# Fitting an antibody to the loops and strands of a Gcp-like protein

A surface rich in small residues and exposed backbone poses a chemical problem: a binder must replace the water on its polar groups while finding little greasy area to grip. This site, on a Gcp-like domain-containing protein from candidate-phyla bacteria, was such a surface.

Target: MIFIINTATQGATSVALIKGDSFYKKTVAGKESGKILVLLDNLLKKVKAKKEDLTGVVVVSGPGPFTSVRQGVVVANALARLLNIPIIGVRAEEFNLDKKSVADYEAKLKKVKAGKIVLPFYDREPNITKPKVSI

Starting antibody Fv: VH: QVQLVQSGSEVKKPGASVKVSCKASGYTFRIHALSWVRQAPGQGLEWMGWIVPNDGDPKYGNNLQGRVTVTTDTSTATAYMEVRSLTSDDTAVYYCARFFSGGGYTGLDVWGQGTLVTVSS VL: DVVMTQSPLSLPVTLGQPASISCRSSQSLVDDDGIDLLNWFQQRPGQSPRRLIYKGSPDKSGVPDRFSGSGSGTTFTLKISRVEAEDVGIYYCMQHLDYVYTFGQGTKVEIK

Computed backbone of the complex, before any changes:
């Protein structure tokens, strides 16, 4: 069973548990990125599983909101270390939550030893912040 | 340049449905939440819901769940909002708006031009 | 849901004079980073809402300098230092603390 963390979406925080072919998802407001472990506990209760049943962690490494990406990556690394399980990072623009992508993530997780960490990917704020300019 | 371009105005009969599109350009569509907001004539703004394009998990206002469906097509960078079982109370301008966080701002930053839906017998 | 209350609902002003719009939330809008999750929008007649200012920033993001915002927590104020004819319209505050967003009722600004 793998746990997927996406705190890189602007306006939302999303988590998923993948149990067999089943996807158990939860999406909350972006400011809730500090509540990832509460969301995990809720999903674990829903599927009647324990955190020790986790075999891997997938985290969206960015780019995205700085604080939220940092929080998601830190929690993902801490969880993987606590449980002694592998972790992988996925860029936000490449992340998908579908059967094909998840099968790829599971395959990649089998090739990663426990103890590896994921680093956040940060984008700079160039002149592109012009979204505040009215048309 | 960041833009949200909506489909054109529509006139519908009571009991019909309407589907409004919102085409995004100038940014990475899949990493921003997108909201739908409506405004009846002479009334204030009413938030209807939002969706995260990359996970397809919409959220709705408490009074709208059941008749409203929000979806996305990430391959075309387009969001859709459908209202079923229309009544005259659904006559409004419907807006899409992007969530953005950056440069000291967080919230809705870019709005579509609006789509007038008129429901009349 | 978080209730947003604007006052006044109607604001007739004289050209060149200041205007002030109040917005109050039923609970604190501050996040863990000390950011107030409140937006102001301007809607000119027949137009889409337009983003104004964020948390009283002296921001030059295409919004005229005469617009400023202040306040924190549950009470917020939008000020126009010198009202111009183009400022006619309806002004809304909106909170996005949780995944259910809510707007104030709107304040209609008119030239008297």
């Amino acid at each position: 069973m793998i746990f997927i963390i996406n705190t890189a979406t602007q306006g939302a925080t999303s988590v998923a548990l993948i149990k067999g072919d089943s996807f158990y998802k939860k999406t909350v407001a972006g400011k809730e990125s500090g509540k990832i472990l509460v969301l995990l506990d809720n999903l674990l209760k829903k599927v009647k599983a324990k955190k020790e049943d986790l075999t891997g962690v997938v985290v969206v490494s960015g780019p995205g909101p700085f604080t939220s990406v940092r929080q998601g990556v830190v929690v993902a690394n801490a969880l993987a270390r606590l449980l002694n399980i592998p972790i992988i990072g996925v860029r936000a623009e490449e992340f998908n939550l579908d059967k094909k992508s998840v099968a790829d993530y599971e395959a990649k997780l089998k090739k990663v030893k426990a103890g590896k960490i994921v680093l956040p990917f940060y984008d700079r704020e160039p002149n592109i912040t012009k979204p505040k300019v009215s048309i | 340049q960041v833009q949200l371009v909506q489909s054109g105005s529509e006139v519908k009969k009571p009991g019909a449905s309407v589907k409004v599109s919102c085409k995004a350009s100038g940014y990475t569509f899949r990493i921003h939440a997108l909201s739908w907001v409506r405004q009846a004539p002479g009334q204030g703004l009413e938030w209807m819901g939002w969706i995260v394009p990359n996970d397809g998990d919409p959220k709705y206002g408490n009074n709208l769940q059941g008749r409203v469906t929000v979806t996305t097509d990430t391959s075309t960078a387009t969001a859709y909002m459908e209202v079923r079982s229309l009544t005259s109370d659904d006559t409004a301008v419907y807006y899409c708006a992007r969530f953005f966080s950056g440069g000291g701002y967080t919230g809705l930053d870019v709005w579509g031009q609006g789509t007038l839906v008129t429901v009349s017998s | 849901d978080v209730v947003m209350t604007q006052s006044p609902l109607s604001l007739p002003v004289t050209l060149g004079q200041p205007a002030s719009i109040s917005c109050r939330s039923s609970q604190s809008l501050v996040d863990d980073d000390g950011i107030d999750l409140l937006n102001w929008f301007q809607q000119r007649p027949g137009q889409s809402p337009r983003r104004l200012i964020y948390k009283g920033s002296p921001d030059k993001s295409g919004v005229p300098d005469r617009f400023s915002g202040s306040g924190s927590g549950t009470t917020f104020t939008l000020k126009i230092s010198r009202v111009e004819a183009e400022d006619v319209g309806i002004y809304y505050c909106m909170q996005h603390l949780d995944y259910v967003y809510t707007f104030g009722q709107g304040t209609k600004v008119e030239i008297k």

Every structure and outcome here was predicted by computer, not measured at the bench. H: and L: mark the antibody's heavy and light chains, each numbered sequentially; unprefixed residues belong to the target.

Initially, the heavy chain gripped the Thr9–Ala12 loop and the Lys25–Thr27 strand, while the light chain lay against Val28 and Lys31. Each round altered the incumbent, the best design so far.

## The rim and the loop bases

Round 1 combined L:Ser61Ile and L:Tyr99Trp, and the predicted interaction weakened. L:Ser61, in CDR-L2, had made no lasting contact, while L:Tyr99, in CDR-L3, had rested on Val28. The larger indole may have fitted poorly, but the variant had no reliable pose to inspect.

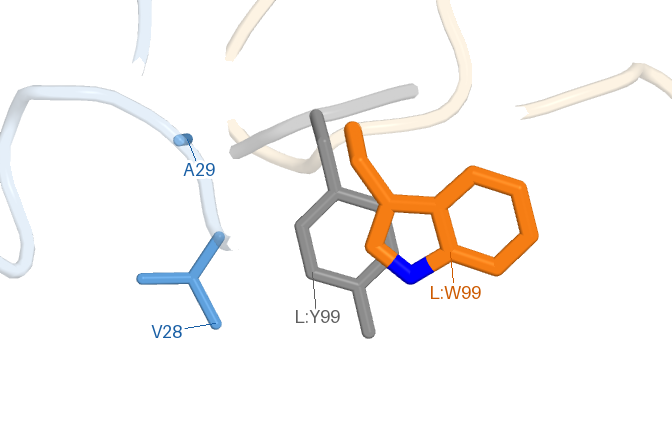
L:Tyr99Trp near Val28 and Ala29, with the old side chain gray, the new one orange and target residues blue. Throughout, dashed lines are the polar contacts of just the one model drawn; some don't hold up in repeat predictions, and the text doesn't count them.

Round 2, H:Asp57Lys with H:Phe100Arg, was predicted to bind more weakly than the incumbent. In CDR-H2, H:Asp57 had packed against Thr27 and hydrogen-bonded to it; lysine, which cannot accept such a bond, only grazed it. H:Arg100 traded a glancing touch on Gln10 for a salt bridge to Asp123 in a different pose, apparently too little compensation.

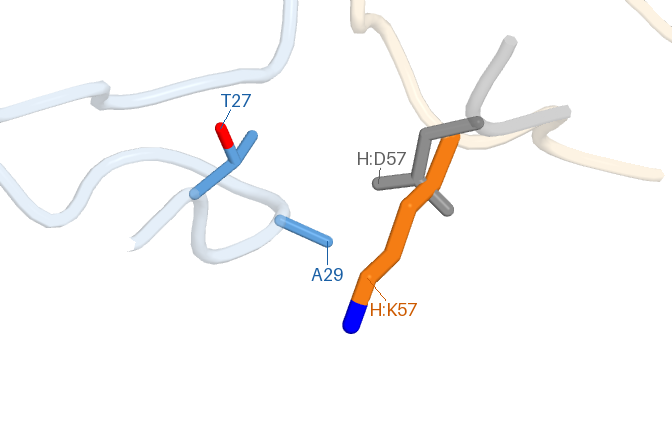
H:Asp57Lys near Thr27 and Ala29, with the old binder superposed on the new pose.

Round 3, H:Arg98Val with H:Val110Ala, greatly destabilized the modelled complex, leaving no trustworthy pose. Neither original residue had touched the target consistently. Both sat at the base of CDR-H3, so they may have supported its shape.

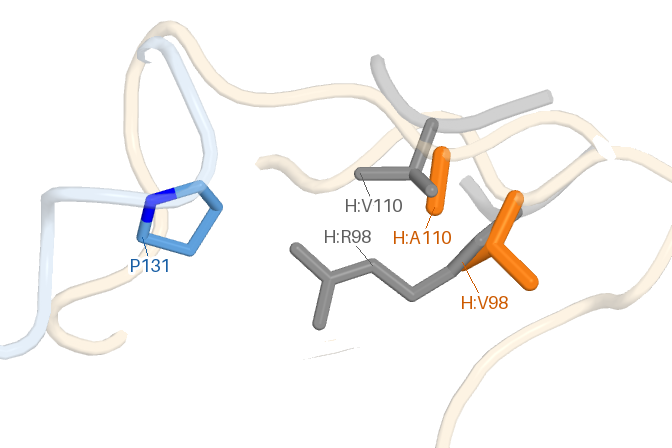
H:Arg98Val and H:Val110Ala with Pro131, the variant overlaid on the earlier pose.

## Around Ser14, Phe95 and Lys31

In round 4, H:Asn54Val with L:Asp32Ser, the predicted interaction strengthened. H:Asn54 had only brushed Phe95 and its neighbours, whereas valine packed against the ring, a natural nonpolar partner. L:Ser32 came lightly against Lys31 and Glu32. The pose shifted, easing a like-charge encounter between L:Asp98 and Glu32 and giving H:Arg30 a hydrogen bond to the Ala92 backbone, though some packing on Ala92 and Glu93 was lost. Both changes were kept.

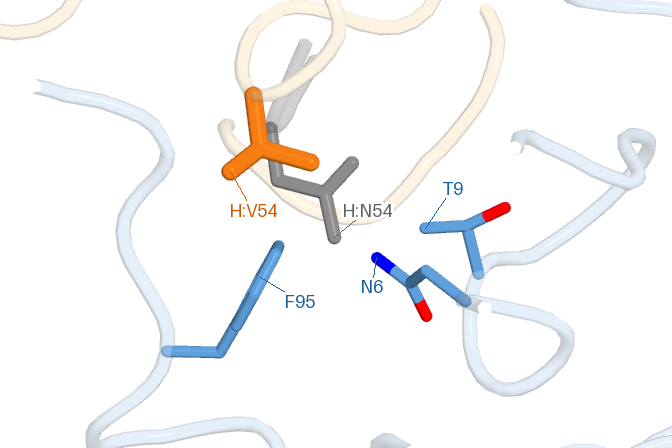
H:Asn54Val beside Asn6, Thr9 and Phe95.

Round 5 brought H:Ile31Thr, H:Asp55Ile and L:Ile35Lys, and this binder was expected to bind more strongly. As the pose shifted, H:Ile55 replaced aspartate's hydrogen bond to Ser14 with packing, keeping the backbone bond to Lys25. Covering that strand without burying a charge plausibly helped, though the change was not isolated. H:Thr31 retained the backbone bond to Gln10, and L:35 stayed out of steady contact. All three were carried forward.

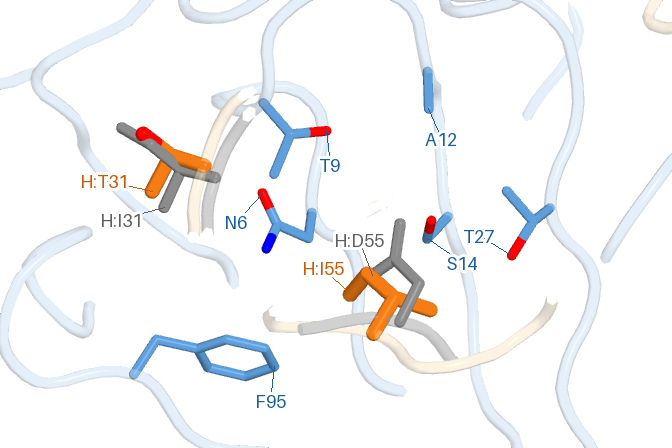
H:Asp55Ile and H:Ile31Thr among Asn6, Thr9, Ala12, Ser14, Thr27 and Phe95.

Round 6, H:Thr31Gln with L:Leu37Phe, stabilized the computed complex. H:Gln31, in CDR-H1, made the same backbone bond to Gln10. In CDR-L1, leucine had by then only skimmed Lys31, but L:Phe37 lay against both Gly30 and Lys31. A flat ring suits glycine's exposed backbone and lysine's aliphatic stem, making this the likelier contributor. The pair entered the incumbent.

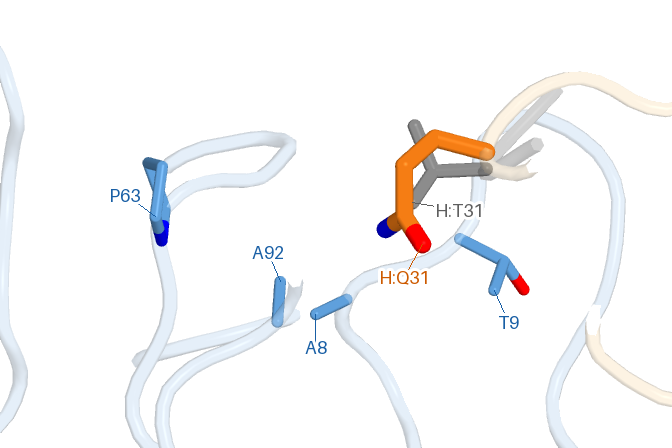
H:Thr31Gln near Ala8, Thr9, Pro63 and Ala92.

## The strand face and neighbouring loops

With H:Ile55Val and L:Asp98Tyr in round 7, the predicted interaction weakened sharply. Valine kept isoleucine's contacts with Ser14 and Lys25. L:Asp98 had lightly touched Ala29, Gly30 and Glu32, whereas tyrosine grazed only Ala29. Its bulk may have displaced neighbours: L:Phe37 left Gly30, L:Leu97 lost a backbone bond to Lys31, and H:Lys59 lost its bond to Thr27.

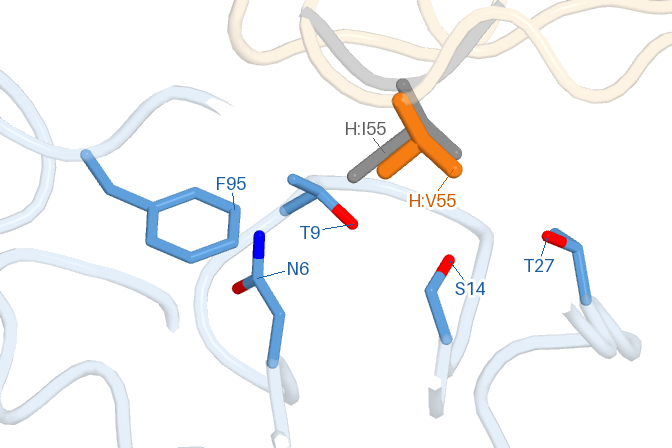
H:Ile55Val with Asn6, Thr9, Ser14, Thr27 and Phe95.

Round 8 tried H:Ile55Ser, H:Phe99Tyr and L:His96Gly, and predicted binding fell far below the incumbent's. The changes shrank the side chain covering Ser14, added a hydroxyl to the ring packed on Gln10 and Gly11, and removed a histidine that brushed Gly30. With no dependable pose, the cause remained unresolved.

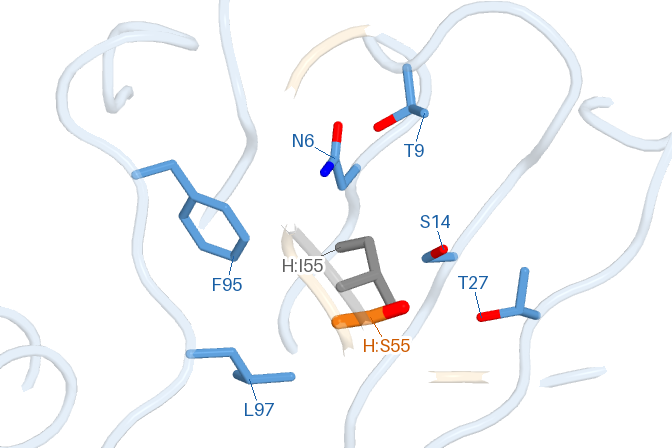
H:Ile55Ser with Asn6, Thr9, Ser14, Thr27, Phe95 and Leu97.

Round 9, H:Trp50Phe with L:Gly56Arg, left the modelled complex about as stable. Tryptophan had spanned Ala12, Thr27 and Ala29; the smaller ring kept only Ala29. H:Lys59 lost its Thr27 bond, perhaps offset by H:Ala33 settling onto Gly11. L:56 made no steady contact either way. The incumbent stayed.

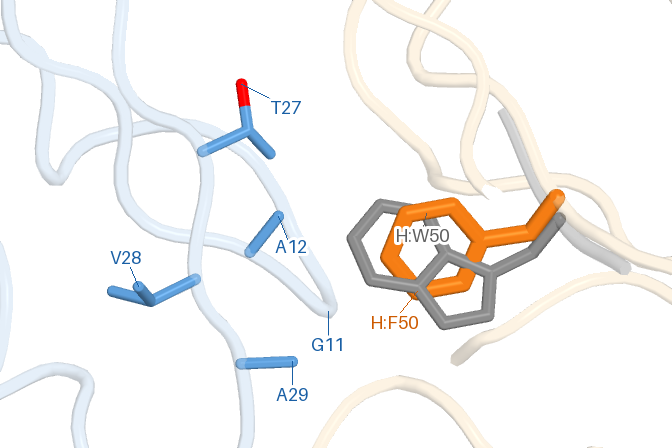
H:Trp50Phe against Gly11, Ala12, Thr27, Val28 and Ala29.

In round 10, H:Val52Leu, H:Ser101Met and L:Phe37Tyr weakened the predicted interaction. The pose shifted, with H:Leu52 still on Thr9. H:Met101 packed on Gln10 and Pro65 but lacked serine's backbone bond to Gln10. L:Tyr37 lost the packing on Gly30 and Lys31, possibly because its hydroxyl was hard to accommodate.

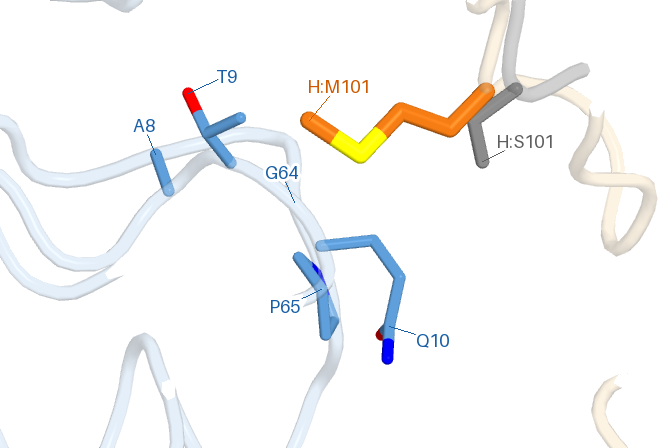
H:Ser101Met near Ala8, Thr9, Gln10, Gly64 and Pro65, with the old binder superposed on the new pose.

Round 11, H:Gln31Ser, H:Lys59Tyr and L:Asp98Phe, was expected to bind much more weakly. H:Ser31 preserved the Gln10 bond, and H:Tyr59 reproduced lysine's bonding and packing at Thr27. However, H:Asp57 abandoned Thr27 for a salt bridge with Lys25, perhaps crowded by the nearby tyrosine. L:Phe98 only brushed Ala29 and Lys31, so a ring there again found no firm seat.

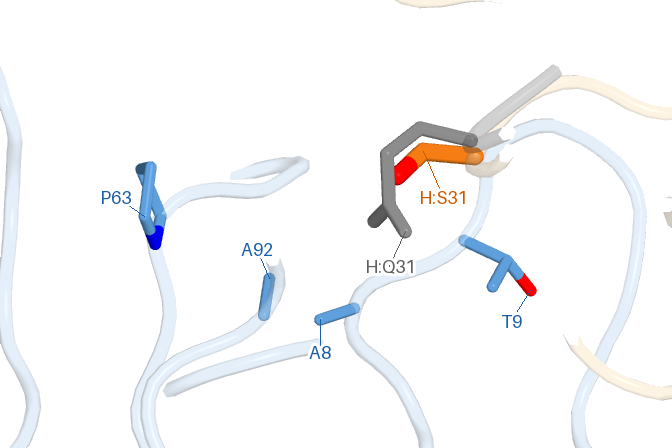
H:Gln31Ser near Ala8, Thr9, Pro63 and Ala92.

Round 12, H:Ile55Thr with L:Lys55His, strongly destabilized the computed complex. Threonine kept the backbone bond to Lys25 but packed on Leu97 instead of Ser14; L:55 had no steady contact before or after. Despite new heavy-chain packing elsewhere, H:Trp50 left Ala29, L:Phe37 left Gly30, and L:Leu97 lost its Lys31 bond. The shorter, more polar side chain may have reseated the antibody.

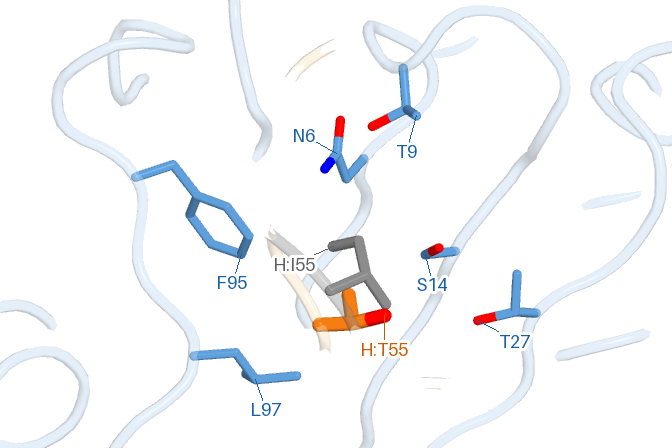
H:Ile55Thr with Asn6, Thr9, Ser14, Thr27, Phe95 and Leu97.

In round 13, H:His32Thr with H:Asp57Val, the predicted interaction was greatly weakened. H:Thr32 still packed on Gln10, but H:Val57, unable to hydrogen-bond through its side chain, left Thr27 and merely grazed Lys25. H:Lys59 also released Thr27, and H:Phe99 came off Gln10. As in round 2, aspartate appeared to be an anchor.

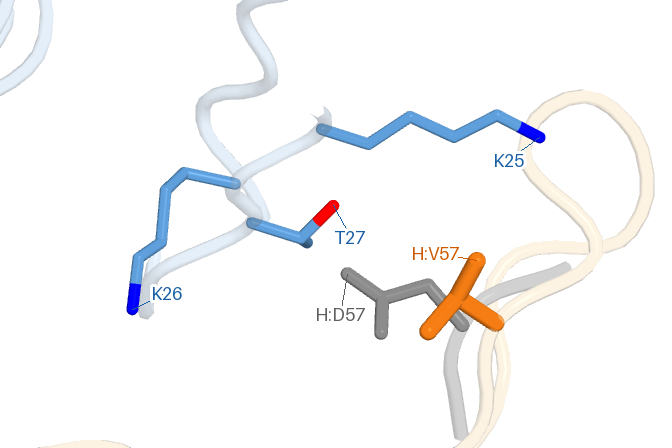
H:Asp57Val beside Lys25, Lys26 and Thr27.

Round 14, H:Val54Gly with H:Ser101Gly, was predicted to bind far more weakly. Valine by then only skimmed Thr9, Phe95 and Asn96; H:Gly54 made a backbone bond to Leu97, and H:Gly101 kept the Gln10 bond. H:Gln31 gained contacts, while H:Arg30 and H:Lys59 lost bonds to Ala92 and Thr27. These mixed exchanges did not explain so large a drop, though glycine's flexibility may have contributed.

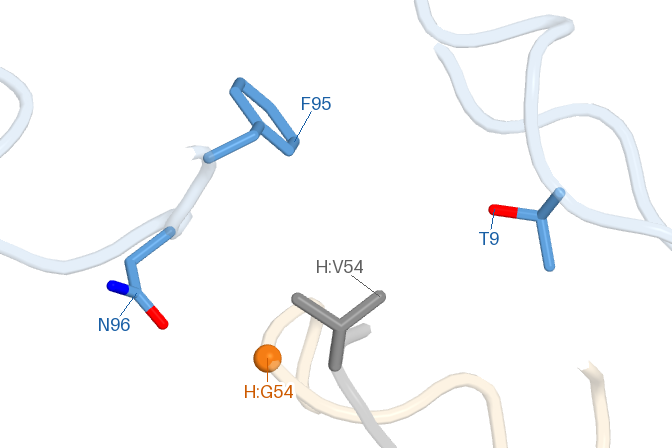
H:Val54Gly near Thr9, Phe95 and Asn96.

## What the target wants

The round 6 design remained the best, with a confidently modelled interface and far better predicted binding than the start. It carried H:Ile31Gln, H:Asn54Val, H:Asp55Ile, L:Asp32Ser, L:Ile35Lys and L:Leu37Phe.

Final sequence: VH: QVQLVQSGSEVKKPGASVKVSCKASGYTFRQHALSWVRQAPGQGLEWMGWIVPVIGDPKYGNNLQGRVTVTTDTSTATAYMEVRSLTSDDTAVYYCARFFSGGGYTGLDVWGQGTLVTVSS VL: DVVMTQSPLSLPVTLGQPASISCRSSQSLVDSDGKDFLNWFQQRPGQSPRRLIYKGSPDKSGVPDRFSGSGSGTTFTLKISRVEAEDVGIYYCMQHLDYVYTFGQGTKVEIK

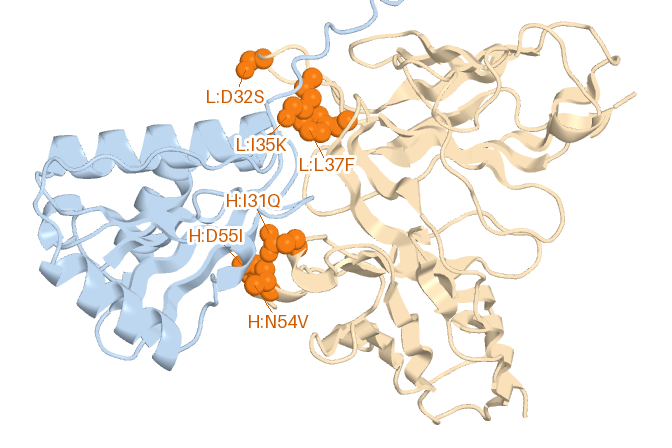
The final complex, target pale blue and binder pale orange, with side chains that differ from the start as orange spheres.

Since changes always came in groups, single-position preferences remained inferences. The predictions favored backbone hydrogen bonds to Gln10 from H:31, H:33 and H:101, flanked by packing from H:His32, H:Val52 and H:Phe99. Thr27 was best served by aspartate at H:57 beside lysine at H:59, while H:Arg30 bonded to Ala92, Phe95 and Asn96.

Around that polar core, they favored fitted nonpolar side chains: isoleucine at H:55 over Ser14, valine at H:54 near Phe95, either tryptophan or phenylalanine at H:50, and L:Phe37 with L:Leu97 against Lys31. They disfavored designs that shortened H:55, put rings at L:98, introduced glycines at H:54 and H:101, disturbed the base of CDR-H3, or gave up H:Asp57's hold on Thr27, even for a new salt bridge.